The site on VapC, a bacterial ribonuclease, sets a binder three problems at once: a greasy patch of leucines and aromatic rings to cover, a proline- and glycine-containing loop that offers mostly backbone to hydrogen-bond, and a scatter of acidic side chains around them. VapC proteins are the toxin halves of bacterial toxin–antitoxin pairs. Everything said here about binding, poses and outcomes alike, comes from computed structure predictions and not from measurement.

Target, VapC: MTRFPKSGSRDVALILDTNAISALSVQDDALLNILEPGAELCVTVVNAAEYFYGIQSSRKRTLLSRWFAEFLESVEILNLNREVFPFYHVIRTELRMAGTPIPANDLWTASLARLHGMKVVSRDLHFDRVKGLERVAW

Starting binder, the initial baseline: MKSLEELKKEFKEEVSKIGKDLEEFKKISEKYLDKVKKKGNPINVLKMYLLQAKVNRKINKEQ

Co-folded model of the target and the binder:
Amino acid sequence: MTRFPKSGSRDVALILDTNAISALSVQDDALLNILEPGAELCVTVVNAAEYFYGIQSSRKRTLLSRWFAEFLESVEILNLNREVFPFYHVIRTELRMAGTPIPANDLWTASLARLHGMKVVSRDLHFDRVKGLERVAW
Amino acid sequence: MKSLEELKKEFKEEVSKIGKDLEEFKKISEKYLDKVKKKGNPINVLKMYLLQAKVNRKINKEQ
Repeated sequence: MTRFPKSGSRDVALILDTNAISALSVQDDALLNILEPGAELCVTVVNAAEYFYGIQSSRKRTLLSRWFAEFLESVEILNLNREVFPFYHVIRTELRMAGTPIPANDLWTASLARLHGMKVVSRDLHFDRVKGLERVAW
Repeated sequence: MKSLEELKKEFKEEVSKIGKDLEEFKKISEKYLDKVKKKGNPINVLKMYLLQAKVNRKINKEQ
């Protein structure tokens, strides 16, 4: 497993993919039962924007928007900046060489996960294509 | 039986006593999630879990 040299001392934290945010919004029992007590929770700005977009056409938009605003108070939003460039490049190159590309939003999530040394909570099997990335499924 | 708000208060009080001990934080977190799960309301389980995530984030920021 390749460790990136600038990762500091860390506890394992979790990036919630868009489908994990959706599952939490409805209190999915399976997801709640596998999540570690007291874990650090993060979302990427990409996943947060996707979820926000997705709920705008919902009949439950007002309820979900209120929930999402409160949810965001409990999590760190991981933004995109220059620090992610080498991780995006390495991952994209490795996936191309392996012939196993993944959707662009998954690539950004994976890149941030590798940059920060975090696991990704997701039902999306695409993350299993990324070397050195752990996916937590439910 | 204690309410969710009472359990949240107790959780925060116990965490305030342990400083930045991550091992103890995880033990206390598990204890209070179990108490809330026993009451059988998944909405309250999520609320306690998110409170714990928020508290962890504050602890990390203060380092």

The binder is a 63-residue helical minibinder, and two of its helices face the target. In the starting model, helix 2 lays F25, S29, E30 and L33 along the target's P37–G38 loop. Helix 3 carries the rest: V45, L46, Y49, L50 and A53 meet the greasy patch, Q52 and N56 hydrogen-bond to the backbone of G38, and K54 forms a salt bridge with the target's E73.

Two neighbors on helix 3 change together, Q52W/N56R. When they are introduced into the baseline, predicted binding to the target is badly weakened, and the baseline stays. In the baseline both side chains hydrogen-bond to the backbone of the target's G38, and N56 also packs against E40. The variant gives no placement the model trusts, so the new contacts are unknown. A likely factor is that tryptophan's large, mostly nonpolar ring replaces an amide suited to exposed backbone.

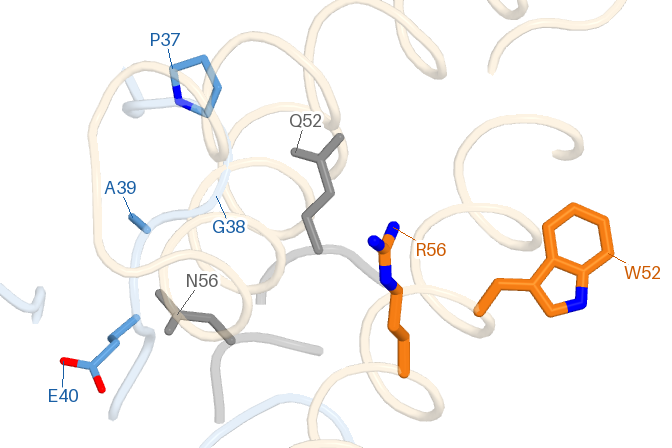
Q52W/N56R, laid onto the earlier design's pose, near the target's P37, G38, A39 and E40; old side chains are gray, new ones orange and target residues blue. Here and below, any dashes link polar atoms that lie close in one sampled model; the text counts only contacts that most of the models share.

Next, the binder is changed by I43Y/N60Y, near opposite ends of helix 3. What follows for predicted binding is impairment, and neither swap is kept. I43 starts out against the target's Q27, and N60 hydrogen-bonds to E40. In the variant the binder sits differently: Y43 now lies against P37, while Y60 finds no lasting partner. The lost polar contact with E40 may contribute, but with the whole pose changed, the contacts cannot divide the blame.

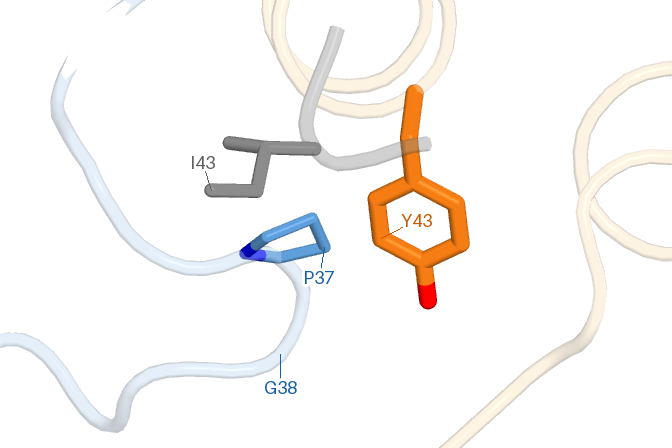
I43Y, with the old binder laid onto the new pose, beside the target's P37 and G38.

With Y49R/Q52M in place on helix 3, the target is engaged worse than by the baseline, according to the model, so the baseline holds. Y49 had packed on the target's L35 and L41 and hydrogen-bonded to the backbone of E36; R49 instead hydrogen-bonds to the backbone of L32. M52 only grazes P37 and G38, and the hydrogen bond from Q52 is gone. The pose shifts, and a new salt bridge from the binder's K37 to the target's D29 does not make up the difference. Putting a charge where an aromatic ring met leucines is a plausible cost.

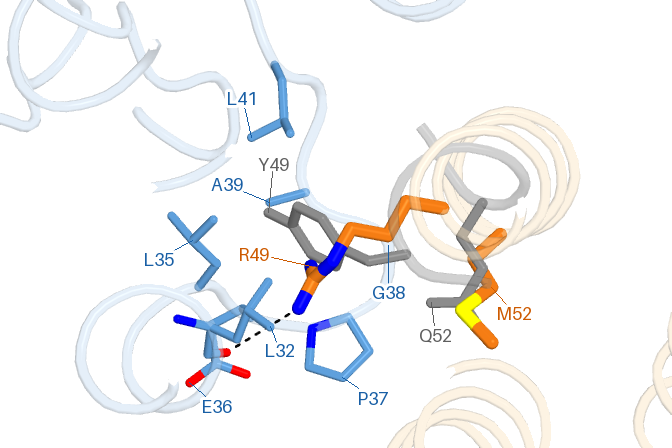
Y49R/Q52M among the target's L32, L35, E36, P37, G38, A39 and L41.

K26L/A53I vs. the baseline: far weaker, by prediction, and the baseline is unchanged. K26, on helix 2, makes only light contact with the target's D11, E36 and P37, while A53, on helix 3, packs on L41. No reliable pose comes back for the variant. Isoleucine's extra bulk may crowd a spot where alanine fits, though the K26L swap could equally be responsible.

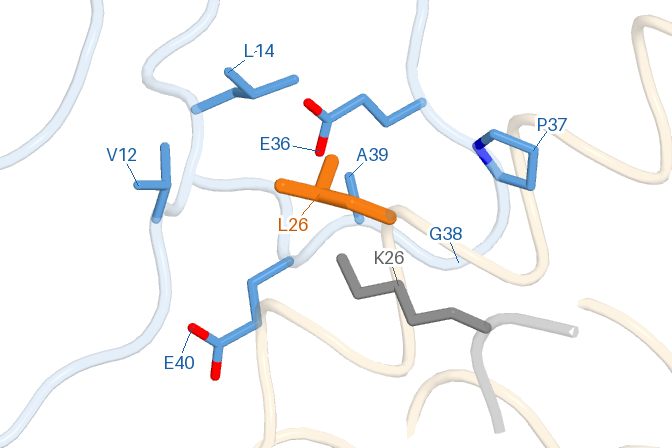
K26L, laid onto the earlier design's pose, near the target's V12, L14, E36, P37, G38, A39 and E40.

If the binder is given L46W/L50M, both on helix 3, it will likely bind the target worse; the baseline remains. L46 had nestled against the target's L24, Q27 and L32. W46 reaches a different set, L24, W67, E70, F71 and S74, and adds a hydrogen bond to S74. M50 keeps its packing on S74 but loses F71 and the backbone hydrogen bond that L50 made to S74. The binder settles differently, perhaps because tryptophan is too large for leucine's old place. More contacts at one residue do not guarantee a better prediction.

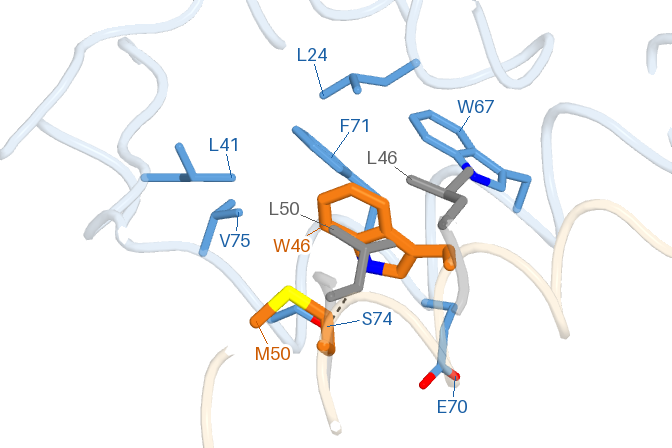
L46W/L50M beside the target's L24, L41, W67, E70, F71, S74 and V75.

When K37L/N60K is introduced into the baseline, predicted binding is strongly weakened, and both swaps are dropped. K37, at the helix 2 end of the binder, brushes the target's L32 and N33; N60, on helix 3, hydrogen-bonds to E40. A lysine at 60 could in principle pair with that glutamate, but the model offers no dependable pose to show whether it does. The contacts leave this result unexplained.

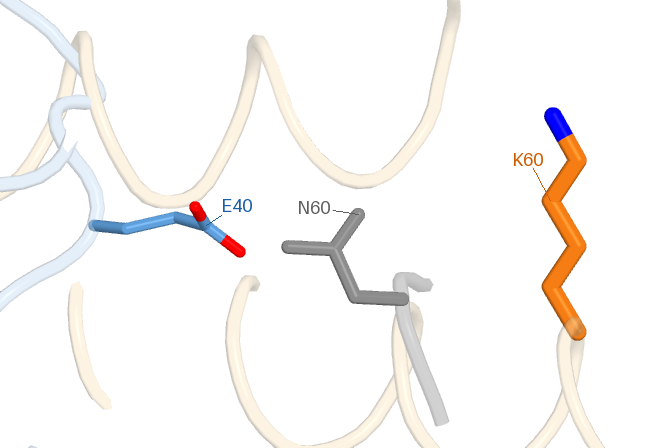
N60K, laid onto the earlier design's pose, facing the target's E40.

The binder is changed by N56G/N60D, one helical turn apart on helix 3. What follows for predicted binding is severe impairment, and the baseline stands. N56 had hydrogen-bonded to the backbone of G38 and packed on E40, and N60 had hydrogen-bonded to E40. The new pose is too uncertain to read. Still, glycine has no side chain to replace the amide, and aspartate would bring a negative charge toward a negative glutamate, so either swap could hurt.

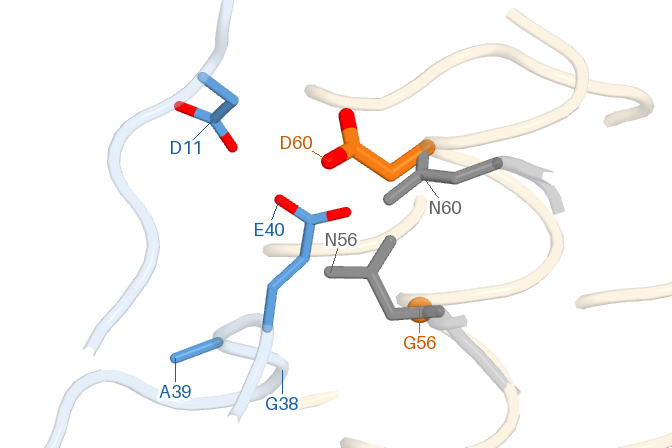
N56G/N60D, laid onto the earlier design's pose, near the target's D11, G38, A39 and E40.

With F25H/Y49Q in place, on helix 2 and helix 3 respectively, the target is engaged far worse than by the baseline, the model suggests, and nothing is carried forward. F25 had packed on the target's G38, but H25 holds no stable contact. Q49 skims L35, where Y49 had covered both L35 and L41 and hydrogen-bonded to the backbone of E36. The pose also shifts, costing L50's backbone hydrogen bond to S74 and K54's salt bridge with E73. Replacing two aromatic side chains with more polar ones probably leaves the greasy surface less well covered.

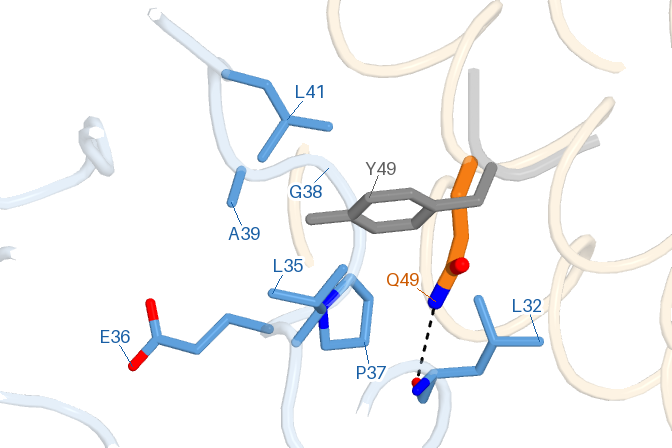
Y49Q among the target's L32, L35, E36, P37, G38, A39 and L41.

F25L/A53G vs. the baseline: far weaker in the prediction, so the baseline is kept. F25 touches the target's G38 from helix 2, and A53 touches L41 from helix 3. The variant has no trustworthy pose. Glycine tends to loosen a helix and removes the methyl group that met L41, which may matter here, but F25L changes at the same time.

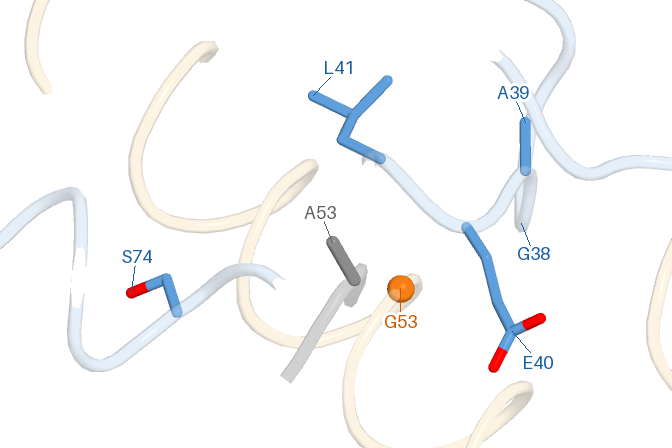
A53G near the target's G38, A39, E40, L41 and S74.

If the binder is given S29P/R57K, it will likely bind the target much worse, and the baseline is retained. S29 sits on helix 2 against the target's P37; R57 sits on helix 3 against V75 and E76. The model cannot place this variant with confidence. Proline commonly disrupts a helix, so S29P is the likelier culprit, though the pair does not prove it.

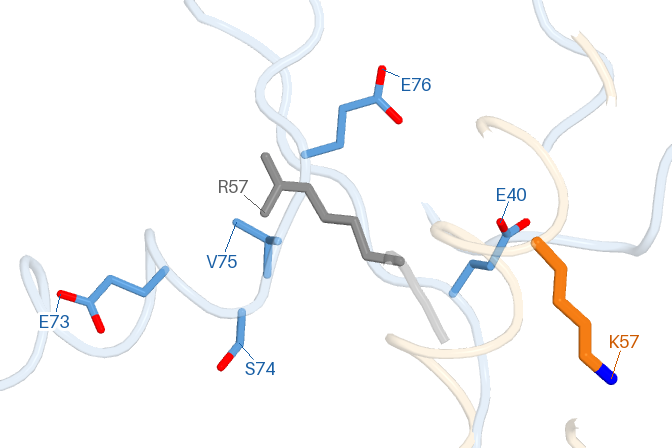
R57K, laid onto the earlier design's pose, near the target's E40, E73, S74, V75 and E76.

When R57K/N60R is introduced into the baseline, both on helix 3, predicted binding to the target is improved. This variant becomes the new baseline, so K57 and R60 are carried forward. K57 keeps its packing on V75, gives up E76, and adds a hydrogen bond to the backbone of V75. R60 replaces N60's hydrogen bond to E40 with a salt bridge and packing. On helix 2, the unchanged K26 now packs on G38 and hydrogen-bonds to its backbone. The opposite charges of R60 and E40 offer a simple reason for the gain, but the two swaps are not separated.

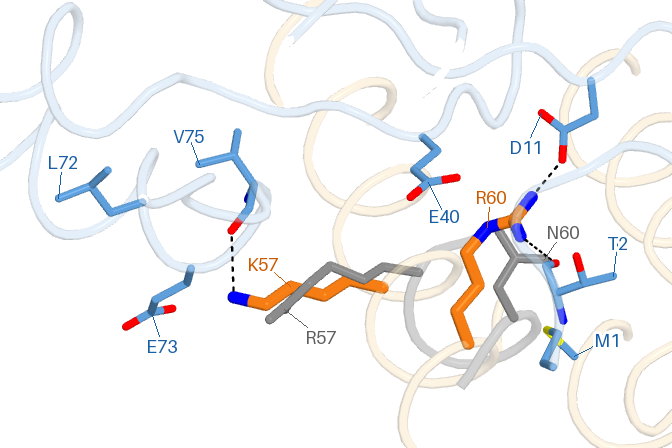
R57K/N60R beside the target's M1, T2, D11, E40, L72, E73 and V75.

The binder is changed by K20I/E23D, in the loop before helix 2 and on helix 2 itself. What follows for predicted binding is heavy impairment, and the baseline from R57K/N60R stays. Neither K20 nor E23 has a lasting contact with the target beforehand, and the variant's pose is unreliable. Nothing in the contacts accounts for the drop.

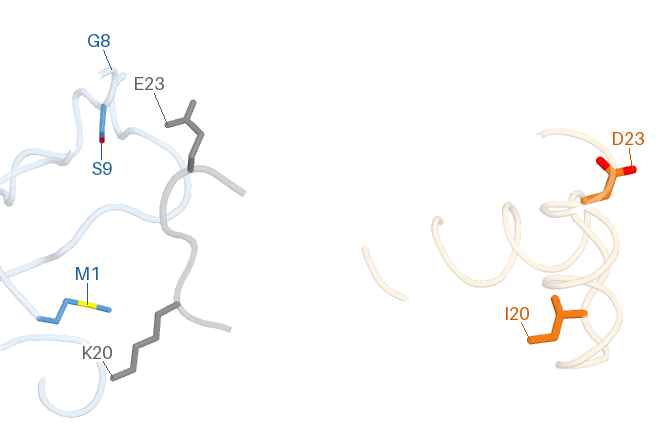
K20I/E23D, laid onto the earlier design's pose, near the target's M1, G8 and S9.

With E23L/Y49W in place, the target is engaged far worse than by the baseline in the model, and neither swap is kept. Position 23, on helix 2, is without a steady target partner before and after. On helix 3, Y49 packs on the target's L35, A39 and L41, while W49 spreads over L24, L32, L35 and L41. K57 gains a hydrogen bond to the backbone of E73, but K26 loses both its contacts with G38. Tryptophan's size may force that trade, greasy contacts notwithstanding.

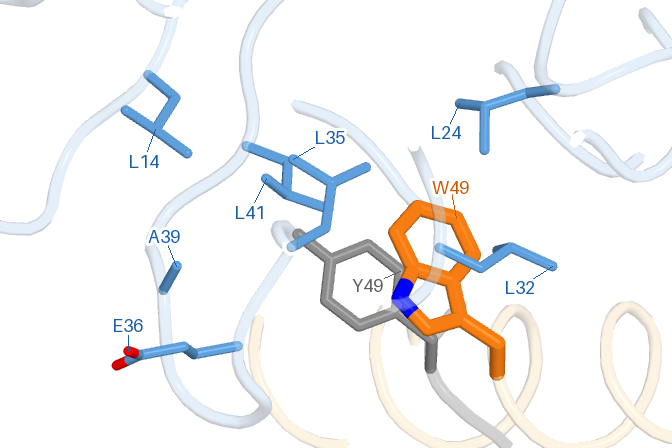
Y49W among the target's L14, L24, L32, L35, E36, A39 and L41.

S29N/E30P vs. the baseline: far weaker, by prediction, and the baseline does not move. Both residues lie on helix 2 and pack on the target's P37. The variant yields no firm pose. Proline within a helix is again a reasonable suspect, with S29N's share unknown.

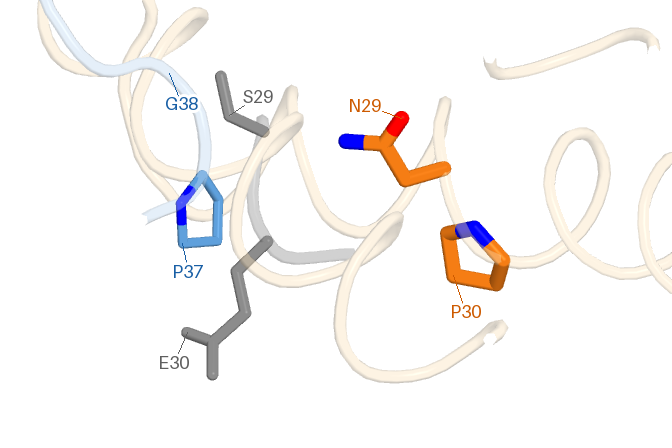
S29N/E30P, laid onto the earlier design's pose, against the target's P37 and G38.

If the binder is given E30D/Q52Y, it will likely bind the target much worse, and the baseline persists. On helix 2, D30 scarcely meets P37, where the longer E30 had packed. On helix 3, Y52 packs on P37 but gives up Q52's hydrogen bond to the backbone of G38, and K26 loses its own hydrogen bond there. Y49 gains packing on P37, and N56 gains a hydrogen bond to the backbone of A39. The lost polar contacts with G38 may outweigh these gains.

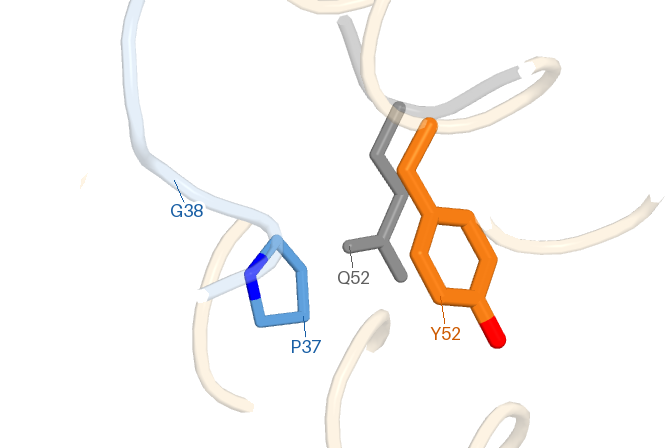
Q52Y beside the target's P37 and G38.

When L46N/N56L is introduced into the baseline, both on helix 3, predicted binding is weakened, and the baseline is kept. N46 hydrogen-bonds to W67 and to the backbone of L24 and still packs on Q27, but it no longer packs on L24 or L32. L56 holds its packing on E40 without N56's hydrogen bond to the backbone of G38. The G38 contacts of K26 and Q52's hydrogen bond there disappear too. The two swaps put a polar group among leucines and a greasy one by open backbone, a likely mismatch on both counts.

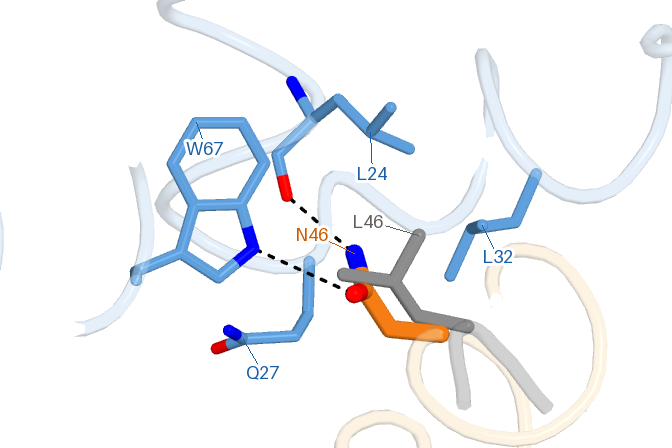
L46N near the target's L24, Q27, L32 and W67.

The binder is changed by A53L/K61Y, both on helix 3. What follows for predicted binding is marked impairment, and both swaps are set aside. L53 packs on the target's L41 and S74, where A53 met L41 alone. Y61 turns a residue without a steady partner into one that hydrogen-bonds to E40 and E76 and packs on E40. Yet L46 loses L32, L50 loses F71, and K26 loses its hydrogen bond to the backbone of G38. The larger side chain at 53 may push neighbors out of place.

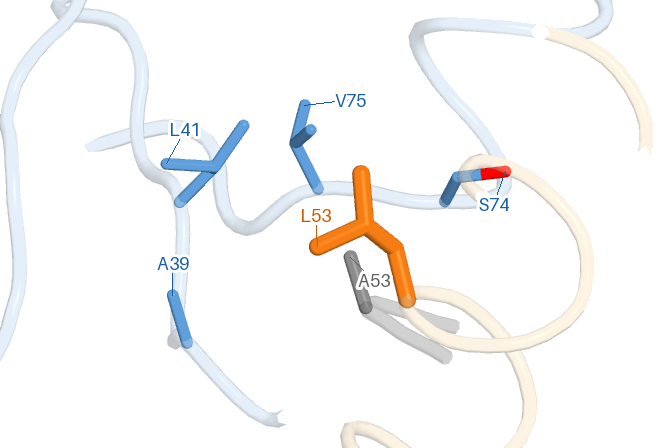
A53L near the target's A39, L41, S74 and V75.

With Y49L/K61R in place on helix 3, the target is engaged better than by the baseline, the model predicts, and the variant becomes the new baseline. L49 packs on the target's L32 and L35, giving up A39 and L41. R61 forms a salt bridge with E76, where K61 had no steady contact. Q52 adds packing on G38 to its hydrogen bond, and K57 gains one to the backbone of E73. A compact greasy side chain facing leucines and a positive charge facing a glutamate both suit the surface, though their shares cannot be split.

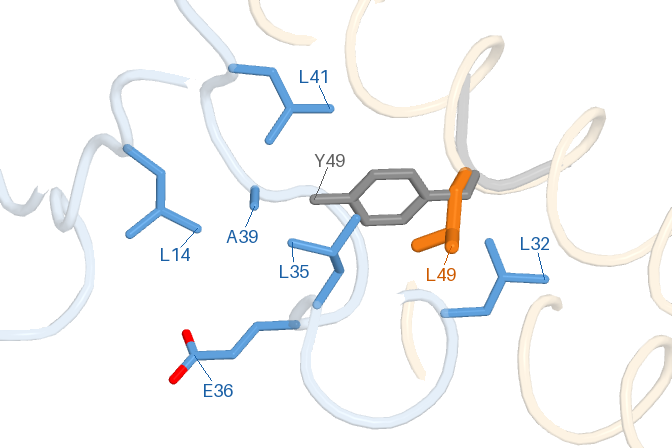
Y49L near the target's L14, L32, L35, E36, A39 and L41.

This last variant is the best design overall, predicted to bind far better than the start. It differs from the starting binder by Y49L, R57K, N60R and K61R.

Final binder: MKSLEELKKEFKEEVSKIGKDLEEFKKISEKYLDKVKKKGNPINVLKMLLLQAKVNKKIRREQ

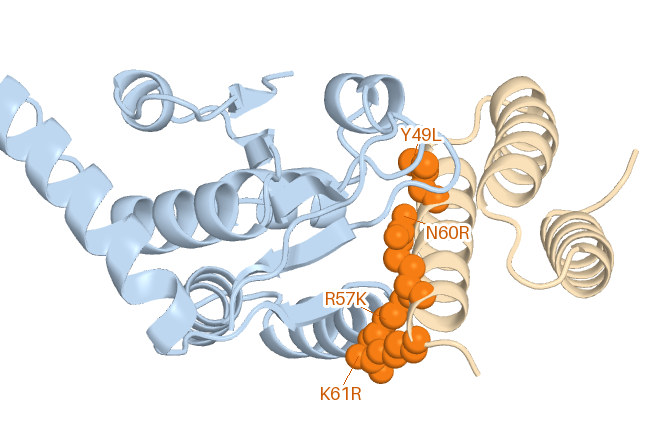
The whole final complex, with the target in pale blue, the binder in pale orange, and the side chains that differ from the start, at 49, 57, 60 and 61, as orange spheres.

What this target wants, as far as the predictions go, is a helix 3 that matches grease to grease and positive charge to acid. For the leucine patch they favor L46 against L24, Q27 and L32, and L49 against L32 and L35; W and N at 46, and R, Q and W at 49, all sit in variants that score worse. L50 belongs beside F71 and S74, and M50 appears only in a weaker variant. At 53 the predictions favor alanine: glycine, isoleucine and leucine each come with a loss, always alongside a second swap.

The P37–G38 loop calls for side chains that can hydrogen-bond to backbone. Q52 and N56 do this in the final model, joined by K26 from helix 2, and every replacement tried at 52 or 56 belongs to a weaker variant. F25, S29, E30 and L33 line the same loop. Proline at 29 or 30 is best avoided, as is trading F25 for histidine or leucine, though partner swaps blur each case.

Along the acidic edge, the favored pattern is K54 with E73, R60 with E40, and R61 with E76, while K57 hydrogen-bonds to the backbone of E73 and V75. Charge alone is no guarantee: N60K fares badly alongside K37L, and R57K fares badly alongside S29P. Residues without target contacts deserve caution as well, since the variant with K20I/E23D falls far behind for reasons the contacts do not show.